# Substitutions in a minibinder against a Dactylosporangium HTH deoR-type protein

The target was an HTH deoR-type domain-containing protein from Dactylosporangium.

Target sequence: MIHELAAQRRQSILELVAQREYATIAEVKAVTGASASTVHRDLAHLAKAGVVRRIRGGVTRAAKPVEAVAELRNRLVSLPRVLDRGDLAAVHRLLTQALLACERLRR

Starting binder: DFRRDERRAFRRFKRRVRRADDRRDVRRALRDFGRDLRRLKRRYGDEYLIPILRALYAAGVEAFEKLGDLDVLEEFLEIARRLFR

The predicted pose of the binder on its target:
């Protein structure tokens, strides 16, 4: 019962943020009917899950997964060395693989 | 010459990224720089593809530092792929 109410409350937060790019703490309190401490706990939970981003005074939609973008960028870290070797076939393969990874992340 | 033309294009790109307000501006700056690099490839020939790709990589680093997301990264990769044409 209590866990179910928390899930419903968090879903309301997600819907609010999905409709708007940004929501204040006051707006989240109004939508949920929850105390400030409960709202902060909920936002911490959702931020840890990567579905929202906490900002000064409120909350915004999560951008695309930061870790996935960083991982994809890391695959490209070797590109300067491959270029220095003049290995254009390896450059083409690396870029092709990176584009395929990008497409999978887009869904 | 190639080196001078490339430096001029990259300076313009850096100014536009510095002034960018959002990912749309960053993507546009990358796209325009990509067009500049394609012009350099046409003018100076395919033997300059390596230096052109190095310039594009440096631009990608600048763009990602400004606003690192999948849209910016994908734009960079598409520009790079088209240079192989």

All structures and binding outcomes were computed, and none was measured.

## Binder helices 3 and 4 and their connecting loop

For L49Y/L53Y/E78W, binding was predicted to fall relative to the starting design, the first incumbent. In binder helix 3, L49 and L53 had rested against target L88 and L83, respectively, while E78 in helix 4 met target L99. The candidate could not be placed reliably, perhaps because the larger aromatic rings crowded these target leucines.

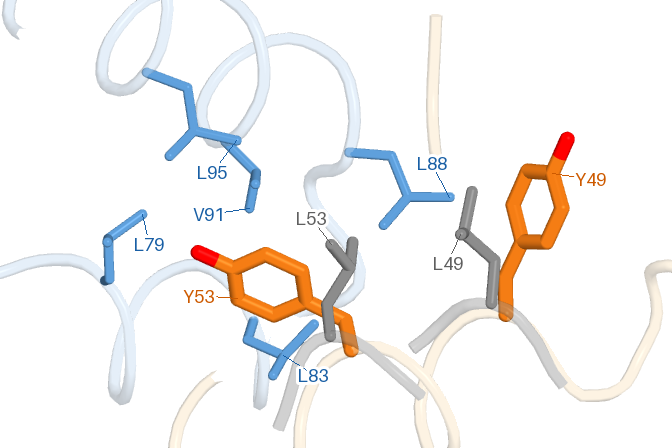
Binder L49Y/L53Y near target L83 and L88, with old side chains in gray, new ones in orange and target residues in blue. Here and below, any dashes link polar atoms that lie close in one sampled model; the text counts only contacts that most of the models share.

D69P/R81N on the binder lowered predicted binding against the incumbent. Loop residue D69 had grazed target V69, and binder R81 had lain against target L99. No clear binding arrangement emerged. Proline may have strained the loop, or asparagine may have been too short and polar to replace the arginine's packing.

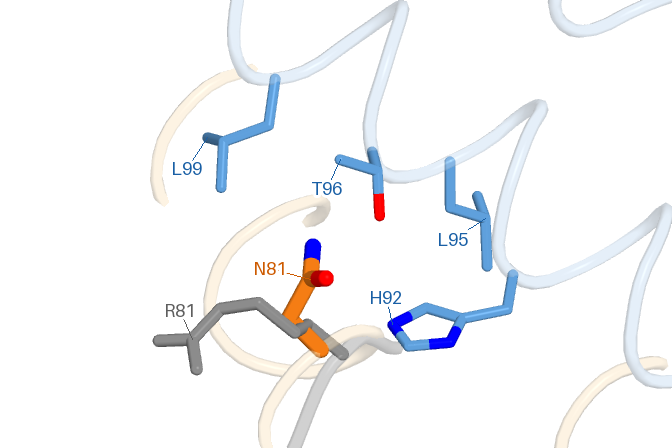
Binder R81N beside target H92, L95, T96 and L99.

The binder was altered by R54I/F64L/F84L, and its modelled grip loosened. Originally, R54 formed a salt bridge with target D84, F64 met target R73, and F84 nestled among target L88, V91, H92 and L95. The candidate's placement was uncertain, and the loss of a charge could not be separated from the loss of the rings.

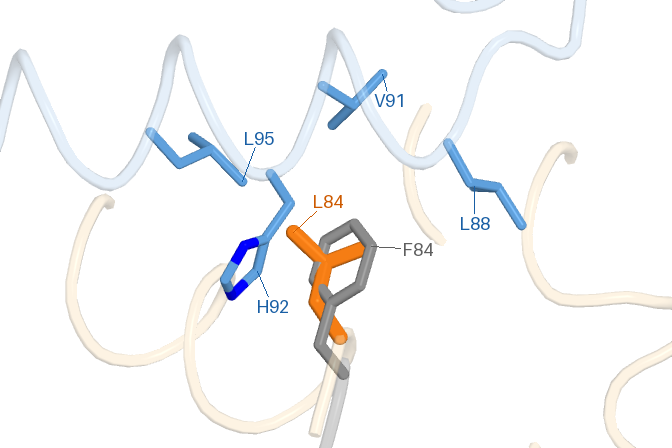
Binder F84L among target L88, V91, H92 and L95, with the candidate overlaid on the earlier pose.

L70A/L73F yielded a binder expected to hold the target less firmly than the incumbent. Binder L70 had spanned target K64, C102, L105 and R106, while L73 touched target L72. Alanine probably could not cover so broad a patch, although no dependable complex was available to confirm this.

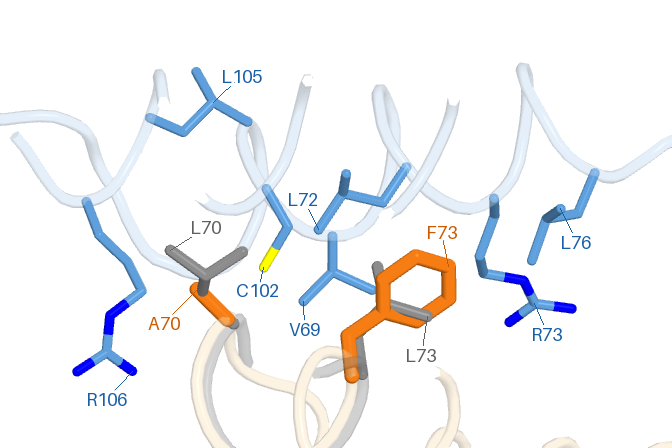
Binder L70A/L73F near target L72, C102, L105 and R106.

Taken as a whole, the Y57H/E78R candidate was predicted to bind more tightly, and it became the incumbent. Histidine preserved the tyrosine's packing against target L79 and P80 with a smaller ring. Binder R78 only brushed target L99, where glutamate had packed. These contacts did not explain the gain.

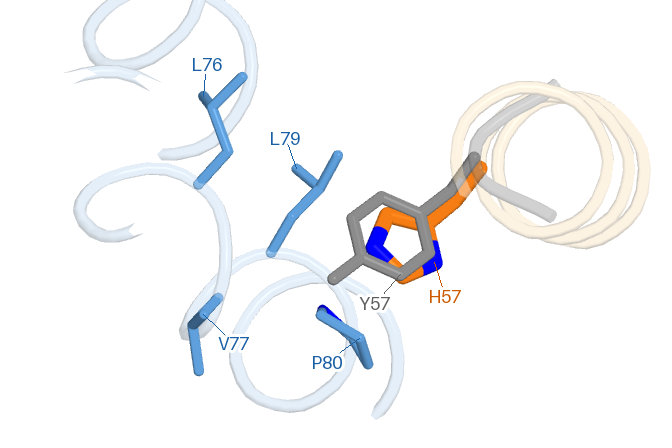
Binder Y57H beside target L76, V77, L79 and P80.

For D69S, binding was expected to fall sharply. The aspartate had made only glancing contact with target V69, yet the serine candidate had no well-defined position on the target. So slight a contact hardly accounted for the loss. Together with the earlier proline candidate, it suggested that the aspartate's charge or its influence on loop shape mattered.

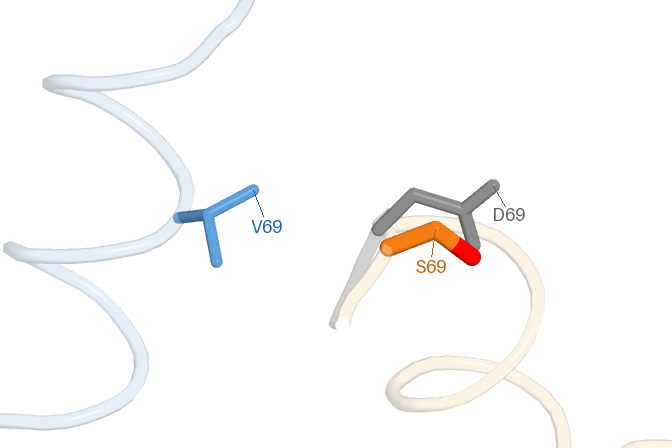
Binder D69S beside target V69.

## The target surface from L83 to L99

R23E/R54K on the binder raised predicted binding, and both substitutions were carried forward. Lysine kept the salt bridge to target D84 and added packing against target L83, plausibly through its flexible hydrocarbon stem. Binder position 23 had no consistent target contact before or after, and binder L73 lost contact with target C102. Neither substitution was tested alone.

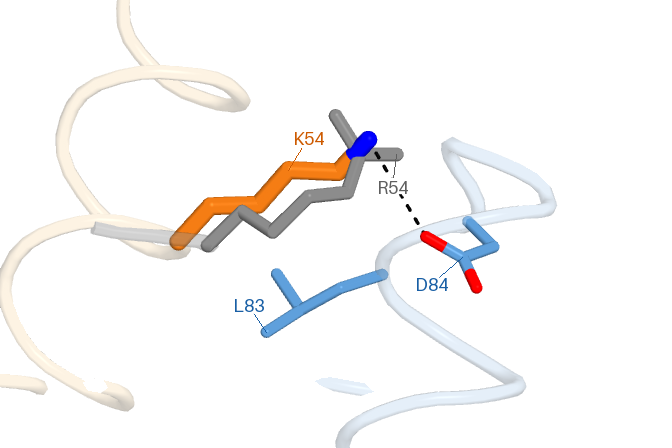
Binder R54K beside target L83 and D84.

The binder was altered by R81L, which tightened its modelled grip and was retained. Arginine had packed against target L99, whereas leucine also reached target H92 and L95. Binder F76 gained contact with target L76, and binder L77 with target L95. A nonpolar side chain apparently suited this leucine-rich helical face better than a charged one.

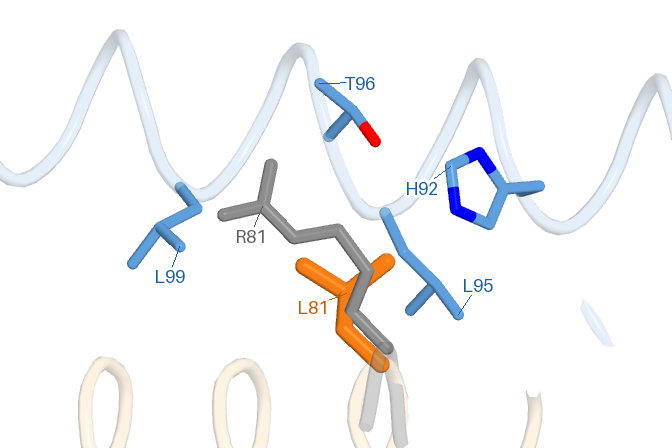
Binder R81L facing target H92, L95, T96 and L99.

L53A/K54V yielded a binder predicted to grip far less firmly than the incumbent. Both original residues had leaned on target L83, and K54 had paired with target D84. No reliable complex was obtained. Shortening both side chains and removing the charge probably weakened this part of the interface.

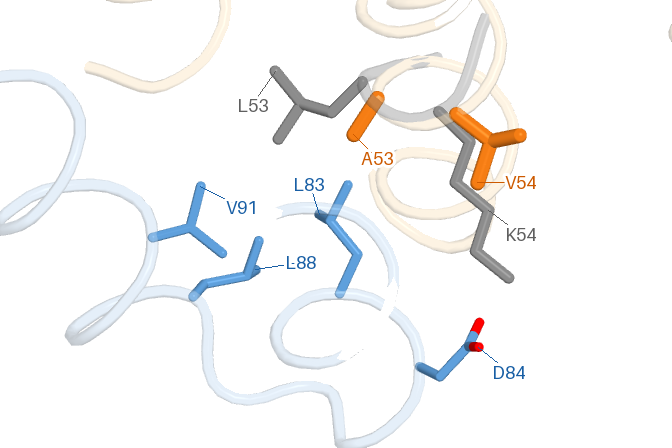
Binder L53A/K54V near target L83 and D84, with the candidate overlaid on the earlier pose.

## The target helices and the region around G86

Taken as a whole, the I50T/L73F candidate was expected to bind about as tightly as the incumbent, which stayed in place. Binder I50 had packed against target L83, G86 and L88, but threonine merely skimmed the two leucines. F73 kept target L72 and R73 and exchanged target C102 for L76 and A98, while binder L77 lost target L76. Gains and losses may have cancelled.

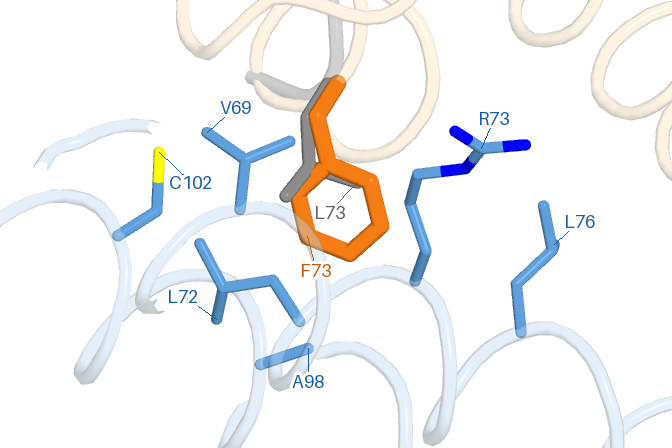
Binder L73F among target L72, R73, L76, A98 and C102.

For L77K/F84I, binding was predicted to drop steeply. Binder L77 had sat among target L76, L95, A98 and L99, and F84 against target L88, V91 and H92. The candidate could not be positioned with confidence. Burying lysine in such nonpolar surroundings would be costly, although removal of the aromatic ring may also have contributed.

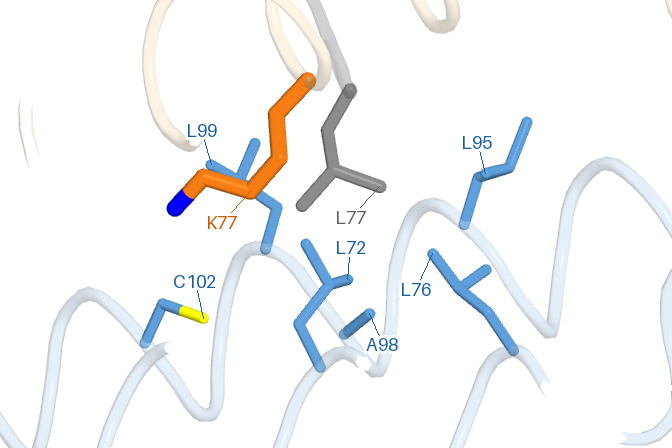
Binder L77K among target L76, L95, A98 and L99.

L73I on the binder left predicted binding roughly level, and the incumbent was kept. Isoleucine maintained contact with target L72 and R73 but lost target C102, while binder F64 gained target L76. Binder position 73 thus appeared to tolerate hydrophobic side chains of different shapes.

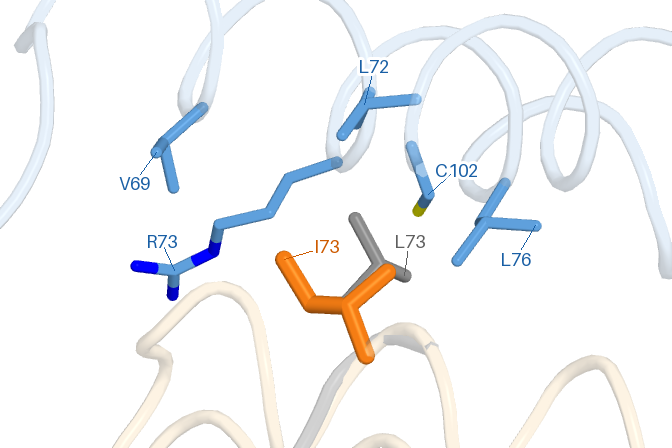
Binder L73I near target L72, R73 and C102, with the old binder overlaid on the new pose.

The binder was altered by I50F/L81N, and its modelled grip loosened greatly. I50 had contacted target L83, G86 and L88, and L81 had covered target H92, L95 and L99. As with the earlier candidate carrying N81, the binding geometry was unresolved. A short polar amide probably matched this surface poorly, but the bulkier F50 could have shared responsibility.

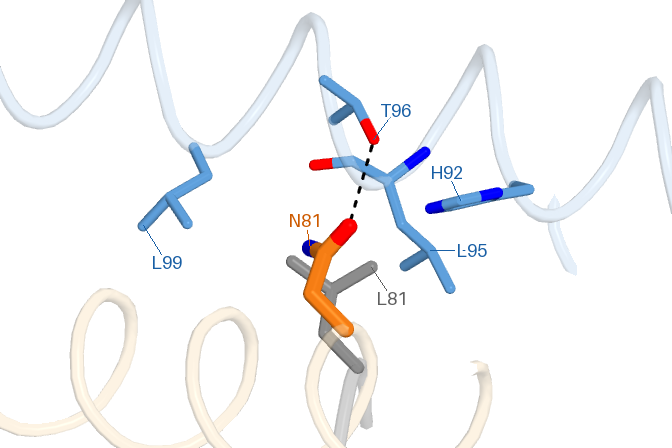
Binder L81N facing target H92, L95, T96 and L99.

I50Q/L53Y yielded a binder expected to hold much less firmly than the incumbent. Glutamine stayed against target L83 and hydrogen-bonded to its backbone, but gave up target G86 and L88. Tyrosine kept target L83 and added target L88. The new contacts may not have repaid the cost of bringing larger, more polar groups into a nonpolar patch.

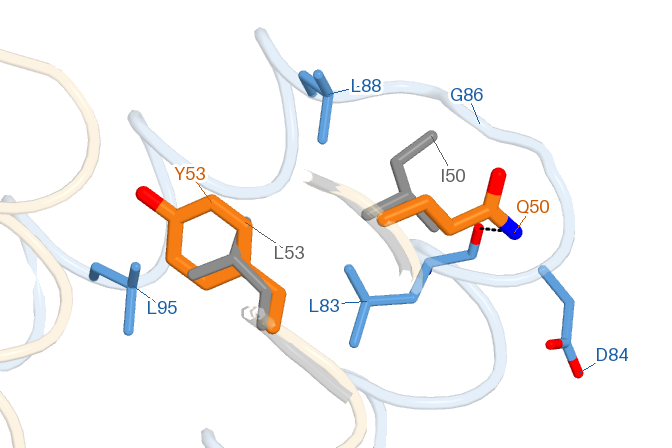
Binder I50Q/L53Y near target L83, G86 and L88, with the old binder overlaid on the new pose.

## The ends of the interface: target R73, R106 and L88

Taken as a whole, the F64D/L73I/E74W candidate was predicted to bind more tightly, and it replaced the incumbent. D64 formed a salt bridge with target R73, where phenylalanine had only packed. Binder E74 had paired with target R106 but lay near the like-charged target E103. Tryptophan removed both charge interactions and packed against target C102 and R106. Binder I73 kept only target L72.

Elsewhere, binder H57 gained target L83 and binder L70 gained target L72, while binder I50, F76 and R78 lost target L83, L76 and L99, respectively. Binder R27 also approached the like-charged target R106. Because L73I alone had been neutral, the gain plausibly arose from F64D, E74W or the combination.

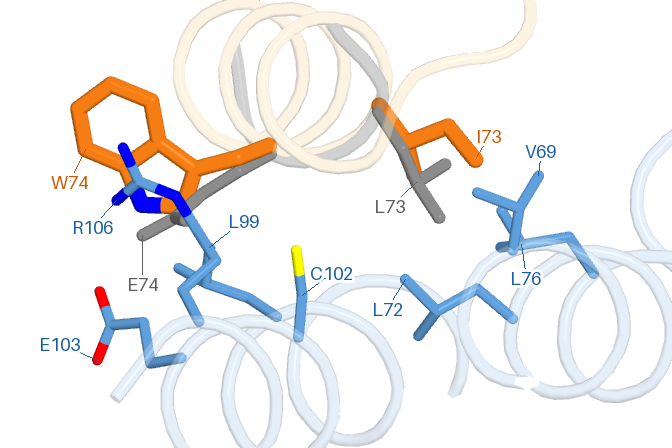
Binder L73I/E74W near target L72, C102, E103 and R106, with the old binder overlaid on the new pose.

For I50F, binding was expected to fall. Phenylalanine kept target G86 and L88 and regained target L83. Binder D64 and G68 added contacts with target R73, as did binder F84 with target L95. However, binder H57, L70 and L77 lost target L83, L72 and L95, respectively, suggesting that the larger ring shifted the binder at the expense of packing elsewhere.

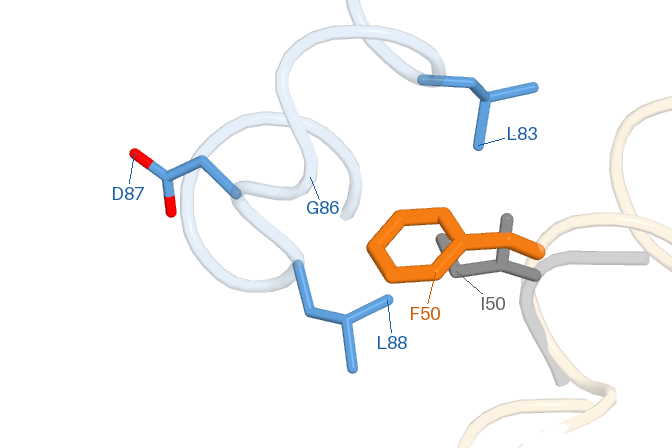
Binder I50F beside target L83, G86, D87 and L88.

R78K/F84A on the binder reduced predicted binding relative to the incumbent. Position 78 went from no lasting contact to a light touch on target L99, whereas alanine lost the phenylalanine's hold on target L88, V91 and H92. Contacts also shifted around target L72, R73 and L83. The missing ring was the likelier cause, consistent with the earlier candidates that replaced F84.

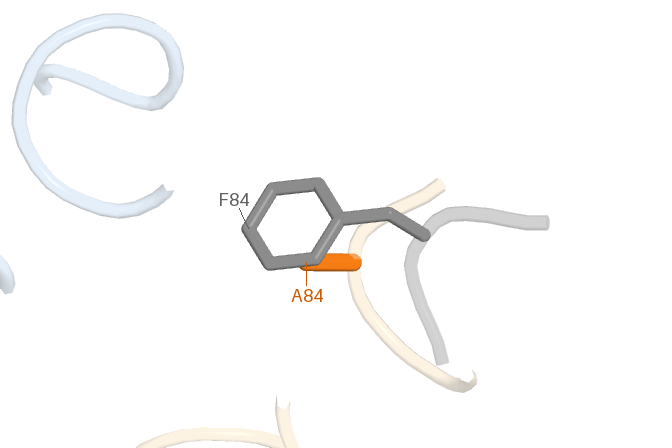
Binder F84A, with the old binder overlaid on the new pose and no target residue close enough to be drawn.

## The interface as a whole

The best design carried R23E/R54K/Y57H/F64D/L73I/E74W/E78R/R81L and was predicted to bind far better than the starting design.

Final binder: DFRRDERRAFRRFKRRVRRADDERDVRRALRDFGRDLRRLKRRYGDEYLIPILKALHAAGVEADEKLGDLDVIWEFLRIALRLFR

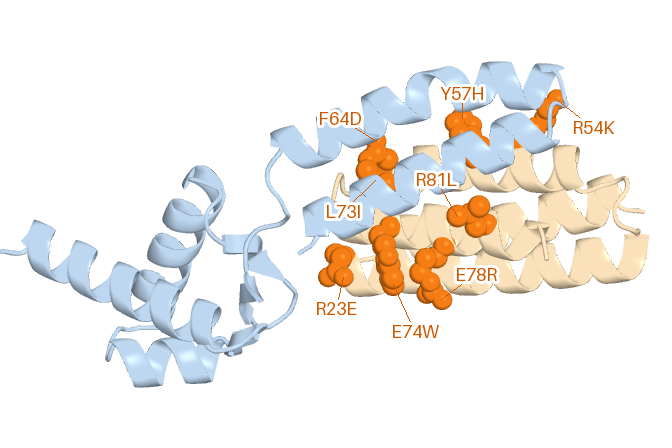
The final complex, with the target in pale blue, the binder in pale orange and substituted side chains as orange spheres.

The predictions favored a hydrophobic face on binder helix 4, built from L70, L77, A80, L81 and F84, with the clearest evidence for leucine at 81 and some latitude at 73. On helix 3, they favored the aliphatic L49, I50 and L53 against the patch around target L83 and L88, with H57 beside target L79 and P80.

Around this core, the favored design placed W74 against target C102 and R106 and matched the target's charges. Binder K54 paired with target D84, D64 with target R73, and D71 with target R106. In the final complex, binder E23 and D69 both paired with target R53.

The predictions disfavored serine in place of binder D69 and phenylalanine at 50. Less directly, because the substitutions came in combinations, they argued against tyrosine or alanine at 53, an uncharged residue at 54, lysine at 77, asparagine at 81 and smaller side chains at 70 or 84.